# Side-chain changes in a nanobody against a ribbon-helix-helix protein

The target was a ribbon-helix-helix domain-containing protein from Pseudomonadota.

Target sequence: MCYVFAGQSPESYDFISRSVRLGGHSTSVRLEAKFWTIIDDIAEKQHMTTGQFLSLLYDEATELHGEVSNFASLLRCSCVMYLSQPADVINTAKHQLRVQAH

Starting nanobody, numbered sequentially along the chain: EVQLVESGGGLVQPGGSLRLSCAASGFSIRLYTMAWYRQAPGKGRELVAGITLSGIPEYADSVKGRFTISRDNAKNTLYLQMNSLRPEDTAVYYCAAQFLRGSLREGRFPYWGQGTLVTVSS

The two are predicted to dock like this:
């Protein structure tokens, strides 16, 4: 799969800026196109607009840490955390319990 | 330190009601899909109900119309209102949390509570 990483379309990692409201202010957020695809997917699955989701994440980060000095980095790390979570818990939990019972 | 602590379990007669609570600490549930699972003695753990960040609930067929999941982000607490309880609802009930997933089938729940026992018998 090595050539799959290097062979991906350059458009997938081109920077895209979107205007969003964060903390009551309009600001520009610049991310690679692939991260926007992930963020849009998260928001859709949560029944939110992308803007609502970004505002929610910004507000929570500000509440926990006061200021958010690098929101783009927070978004990229959140996407990685989202993608790296394990598969369906129902199937995994039943499988793990049966295996341990042996 | 992430913790989920269930409470509200107990002994109840068939047809009765209970309200379970799951208090979260060490993180804000606002960014988490939350769920209730249960495990009857000698059986596997099964999904009961889940709720998205936006408050959209999903239920197992066996509890639809009888159970109501809800979240209170200000109190950092997840609830399960259980009505019309039946003996087959007897189980240890667990609270679970996963980051940002909107579908129970798309994610694994890395955070679990210790469970609260619900016994439905005459």
């Amino acid at each position: 799969m090595c050539y799959v990483f290097a062979g991906q379309s350059p458009e997938s990692y081109d920077f895209i800026s979107r205007s969003v409201r964060l903390g009551g202010h309009s600001t520009s957020v610049r991310l690679e196109a692939k991260f926007w695809t992930i963020i849009d997917d998260i928001a859709e699955k949560q029944h939110m607009t992308t803007g609502q989701f970004l505002s929610l994440l910004y507000d929570e980060a500000t509440e926990l840490h006061g200021e958010v000095s690098n929101f783009a980095s927070l978004l990229r790390c959140s996407c990685v955390m989202y993608l790296s979570q394990p598969a369906d818990v129902i199937n995994t939990a039943k499988h793990q319990l049966r295996v341990q019972a042996h | 330190e992430v913790q989920l602590v269930e409470s509200g379990g107990g002994l109840v007669q068939p047809g009765g009601s209970l309200r379970l609570s799951c208090a979260a600490s060490g993180f804000s549930i606002r960014l988490y899909t939350m769920a209730w699972y249960r495990q009857a003695p000698g059986k596997g753990r099964e999904l009961v109900a889940g709720i998205t960040l936006s408050g959209i609930p999903e239920y197992a067929d066996s509890v639809k119309g009888r159970f109501t999941i809800s979240r209170d982000n200000a109190k950092n607490t997840l609830y399960l209102q259980m009505n019309s309880l039946r003996p087959e609802d007897t189980a240890v009930y667990y609270c679970a949390a996963q980051f940002l997933r909107g579908s129970l089938r798309e994610g694994r729940f890395p955070y679990w509570g210790q469970g609260t026992l619900v016994t439905v018998s005459s």

All structures and effects on binding were computed, and none was measured.

## G107Y

Replacing G107 in the nanobody's CDR3 with tyrosine left predicted binding about the same. The glycine had no stable target contact, and the tyrosine only grazed target A87 in a shifted pose, probably burying too little surface to matter. The starting design remained the parent, the best design so far.

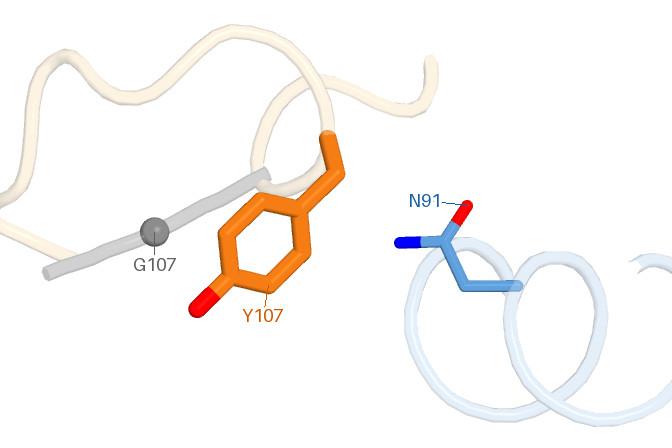
G107Y near target N91, superposed on the new pose, with the old side chain gray, the new one orange and target residues blue. In every panel, a dashed line is a polar contact in that particular model; the description keeps to bonds found in a majority of the models.

## F99H

The CDR3 change F99H weakened the modelled interaction and was dropped. Phenylalanine had rested against target S78, M81 and Q85, with a backbone hydrogen bond to Q85. The mutant could not be placed reliably, suggesting that a smaller, more polar ring suited this partly hydrophobic patch less well.

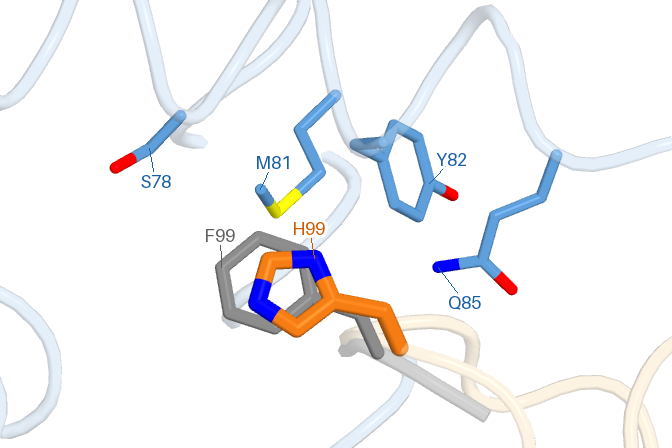
F99H with target S78, M81, Y82 and Q85.

## L100N

Predicted binding was reduced by L100N in CDR3, so leucine stayed. It had nestled among target I42, F53 and Y82 while its backbone hydrogen-bonded to target Q46. Asparagine gave no dependable pose, plausibly because burying an amide among hydrophobic groups sacrifices hydrogen bonds to water.

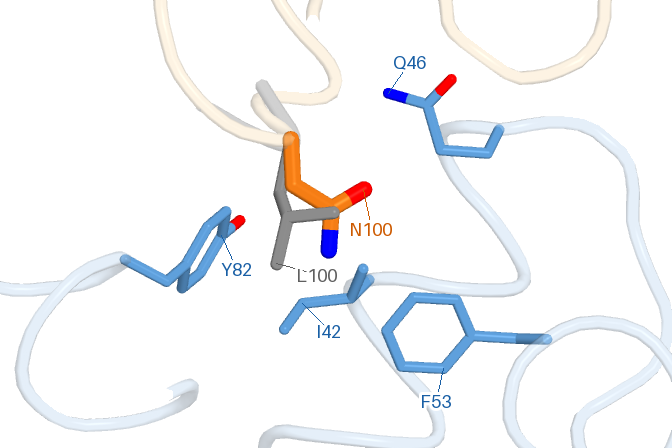
L100N overlaid on the parent's pose, with target I42, Q46, F53 and Y82.

## E106P

With E106P in CDR3, predicted binding was essentially unchanged, and the parent was retained. Glutamate had no persistent partner on the target, and proline merely brushed target V89. Neither the charge nor the backbone freedom of this position appeared important.

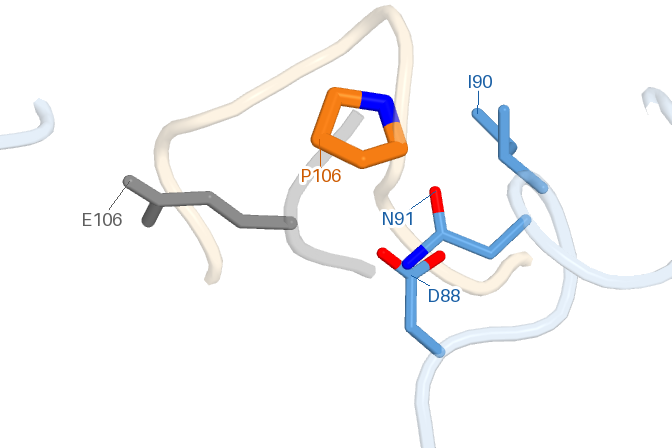
E106P superposed on the new pose, near target D88, I90 and N91.

## R101F

Phenylalanine in place of CDR3 residue R101 made the modelled interaction weaker and was discarded. Arginine had lain against target Y82 and hydrogen-bonded to that residue's backbone, while its own backbone bonded to target Q46. The mutant's placement was uncertain, but a rigid ring without hydrogen-bond donors may have been a poor substitute for the long, polar side chain.

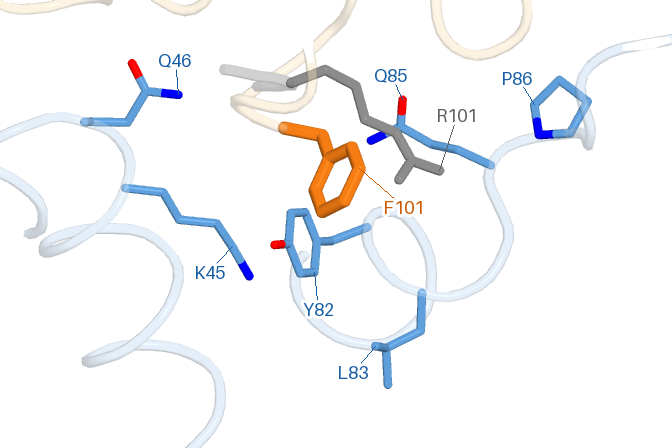
R101F with target K45, Q46, Y82 and Q85.

## L100I

The L100I mutant showed reduced predicted binding and was not kept. No reliable pose emerged to preserve leucine's fit against target I42, F53 and Y82. Isoleucine is similarly hydrophobic but branches closer to the backbone, so the site probably selected for shape as well.

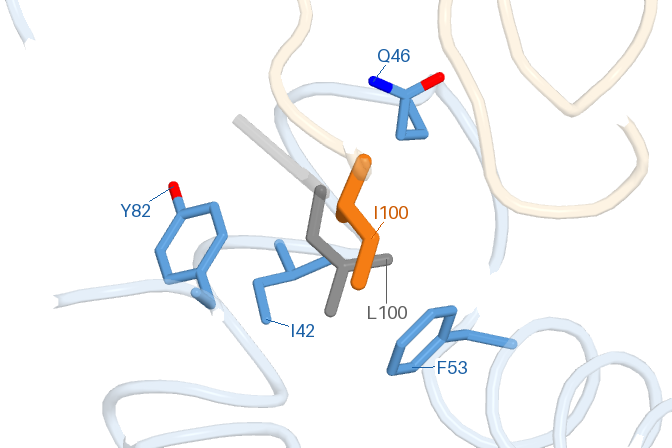
L100I with target I42, Q46, F53 and Y82.

## R30Q

In CDR1, R30Q weakened the modelled interaction, and the parent stood. Arginine had contacted target L56 and E60 and formed a salt bridge with the latter. Shorter, neutral glutamine cannot form that ion pair, a likely reason for the loss, although the mutant's geometry was unresolved.

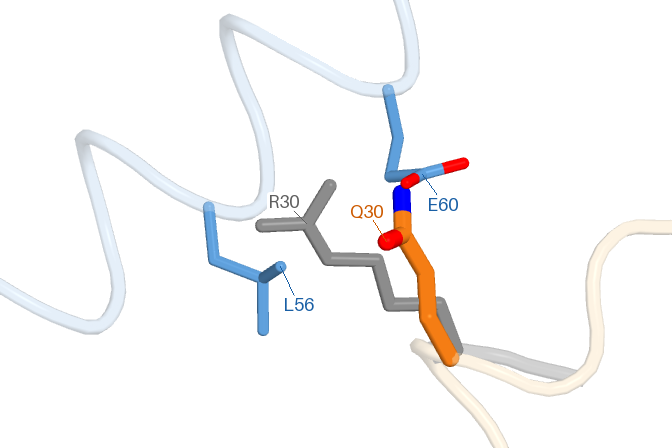
R30Q overlaid on the parent's pose, with target L56 and E60.

## L100Q

Glutamine at nanobody position 100 reduced predicted binding and was rejected. Like the other two replacements, it yielded no trustworthy pose. Its extra length over asparagine apparently could not make a polar amide suit the cluster of target I42, F53 and Y82.

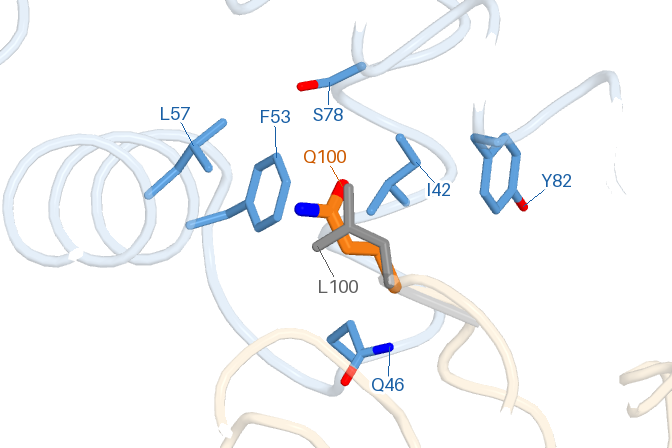
L100Q with target I42, Q46, F53, L57, S78 and Y82.

## S103D

Predicted binding improved with S103D in CDR3, and this mutant became the parent. The pose shifted, but neither serine nor aspartate touched the target consistently, so direct contacts did not explain the gain.

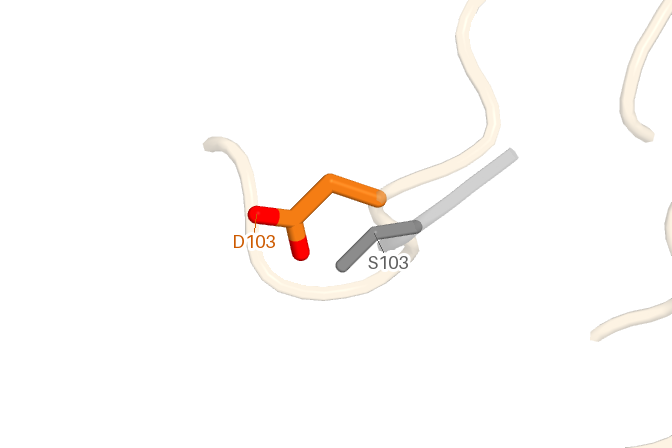
S103D superposed on the new pose, with no target residue close enough to be drawn.

## R108A

The modelled interaction became weaker when CDR3 residue R108 was shortened to alanine, so arginine was kept. It had made no lasting target contact, and alanine only skimmed target A87. However, the pose moved and nanobody S54 lost its packing against target M48, suggesting that arginine helped indirectly, perhaps by supporting the loop's conformation.

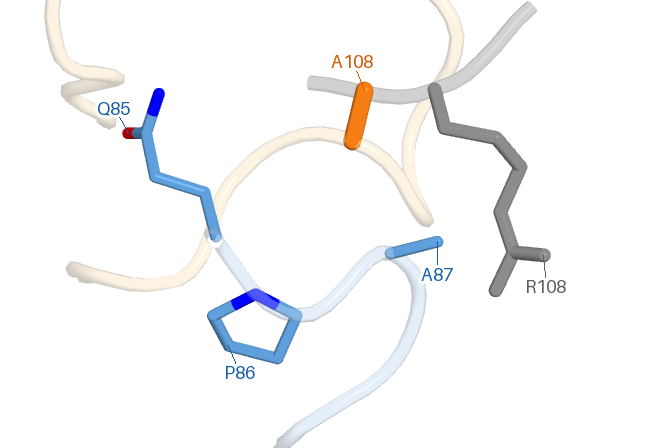
R108A with target Q85, P86 and A87.

## L53P

The CDR2 change L53P greatly reduced predicted binding and was discarded. Leucine had packed against target Q46 and L56, with a backbone hydrogen bond to Q46. Proline restricts the backbone, lacks an amide hydrogen and has less reach, any of which might explain why no convincing pose was found.

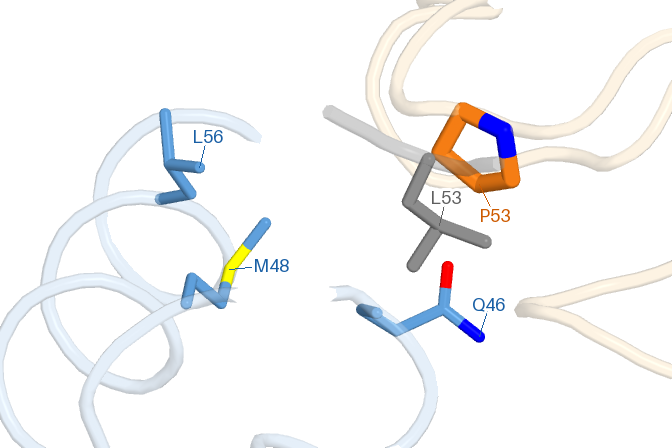
L53P with target Q46, M48 and L56.

## T33E

Changing T33 in CDR1 to glutamate weakened the modelled interaction, leaving the parent in place. Like threonine, glutamate hydrogen-bonded to target Q46, and it added packing there. Yet the pose shifted, nanobody L100 and R101 lost their backbone bonds to Q46, and nanobody F99 came away from target Y82. The longer side chain seemed to gain one contact at the expense of a wider network.

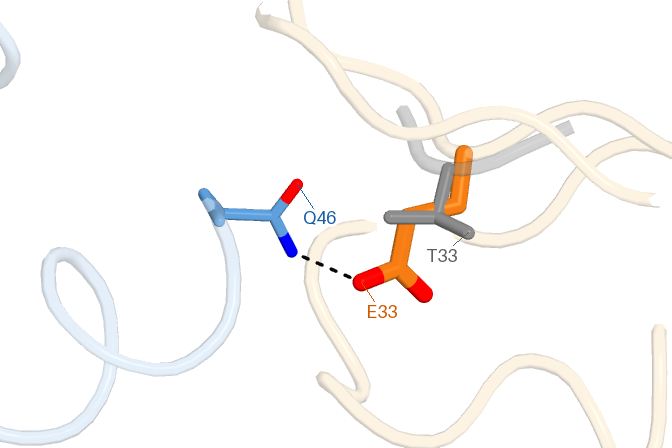
T33E with target Q46.

## L31V

The CDR1 change L31V strengthened the modelled interaction and joined S103D in the parent. Leucine had touched target L56, L57 and E60, whereas valine kept only the last two, and nanobody S28 gained packing against E60. The smaller hydrophobic residue may have let the loop settle better against this target helix.

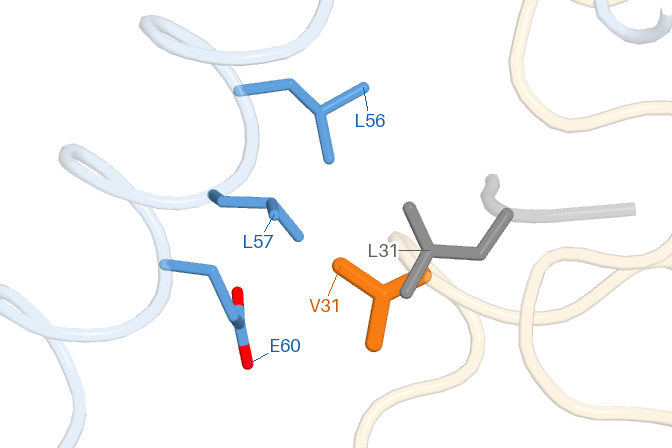
L31V with target L56, L57 and E60.

## R30W

Predicted binding fell sharply with R30W, which was not carried forward. In this parent, arginine lay against target L56 and E60, and its salt bridge was to target D59. The tryptophan mutant could not be positioned with confidence. Together with R30Q, this suggested that the acidic patch favored a flexible, positive side chain, with rigid bulk an added penalty.

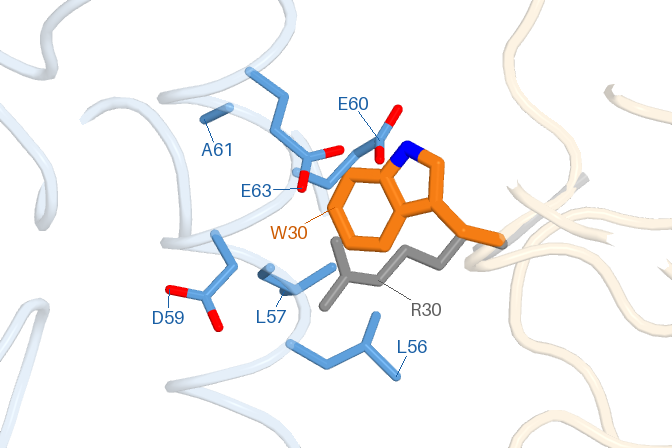
R30W overlaid on the parent's pose, with target L56, D59, E60 and E63.

## L53V

Valine at CDR2 position 53 made the modelled interaction much weaker, so leucine was retained. Valine preserved the backbone bond to target Q46 and the packing against target Q46 and L56. In the shifted pose, target E60 gained a salt bridge with nanobody R30 but lost packing with nanobody S28. These exchanges did not explain so large a loss, though both valine and proline lack leucine's reach.

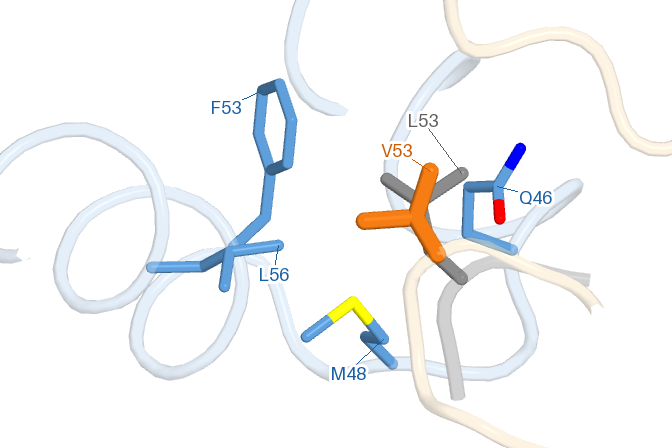
L53V with target Q46, M48, F53 and L56.

## T52F

Predicted binding was greatly improved by T52F in CDR2, which entered the parent. Threonine had scarcely reached target Q46, whereas phenylalanine packed against both Q46 and H47, where a target helix gives way to a loop. As the pose adjusted, nanobody S54 also met H47, while nanobody S28 lost its packing against target E60. The broad ring probably covered surface that threonine had left exposed.

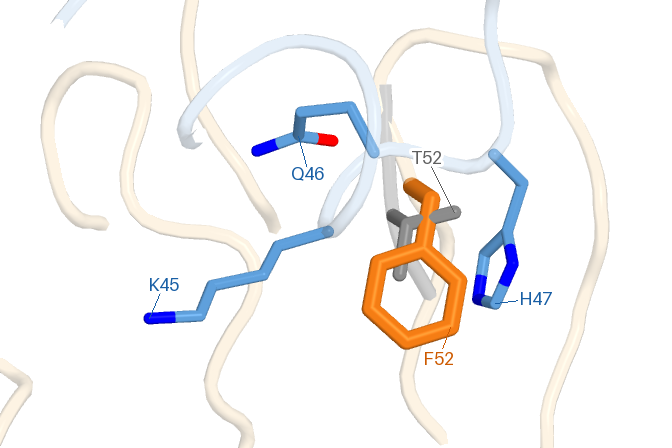
T52F with target K45, Q46 and H47.

## F52E

Exchanging the new F52 for glutamate weakened the modelled interaction severely, and phenylalanine stayed. Glutamate touched and hydrogen-bonded to target H47 but no longer packed against target Q46, and nanobody S54 and I56 both lost their packing against H47. One polar bond apparently could not replace the packing around the ring.

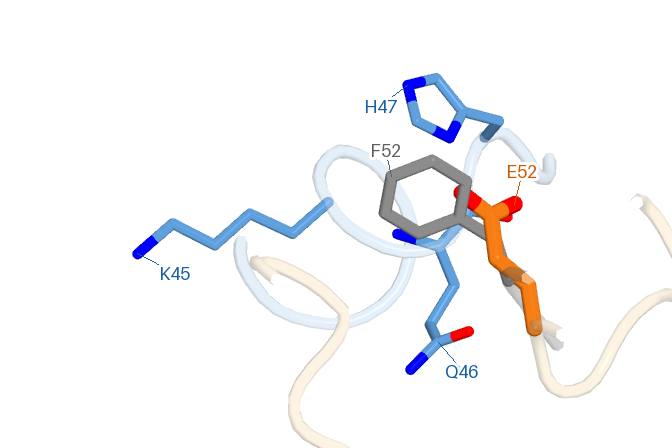
F52E with target K45, Q46 and H47.

## L31V, T52F and S103D together

The best design carried L31V, T52F and S103D. Its predicted binding was far better than that of the starting nanobody, and its interface was modelled with confidence.

Final sequence: EVQLVESGGGLVQPGGSLRLSCAASGFSIRVYTMAWYRQAPGKGRELVAGIFLSGIPEYADSVKGRFTISRDNAKNTLYLQMNSLRPEDTAVYYCAAQFLRGDLREGRFPYWGQGTLVTVSS

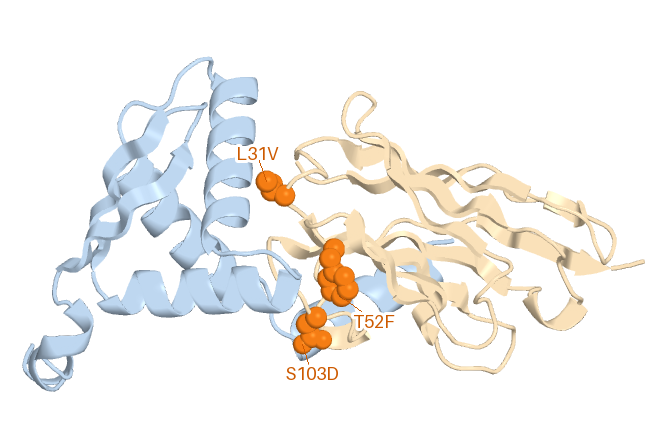
The final complex, with the target pale blue, the nanobody pale orange and side chains that differ from the start as orange spheres.

## What the predictions favored

The predictions favored a binder that surrounded target Q46 with hydrogen bonds, from nanobody T33 and S54 and the backbones of L53, L100 and R101. Beside this network, they preferred an aromatic ring at nanobody position 52 against target Q46 and H47, and leucine at position 53 reaching target F53 and L56.

In CDR3, the preferred residues were phenylalanine at 99 against target S78, M81 and Y82, leucine at 100 among target I42, F53 and Y82, and arginine at 101 along target Y82 and Q85. Nanobody D103 and R108 were also favored, without stable contacts of their own. In CDR1, compact valine at 31 suited target L57 and E60, and arginine at 30 suited the acidic patch, although the final model showed it packing against E60 without a salt bridge.

The predictions argued against polar replacements at nanobody positions 52, 99 and 100, glutamate at 33, proline at 53, and giving up arginine at 30, 101 or 108. Even conservative swaps of leucine for a β-branched residue were disfavored at 53 and 100, although such a swap helped at 31.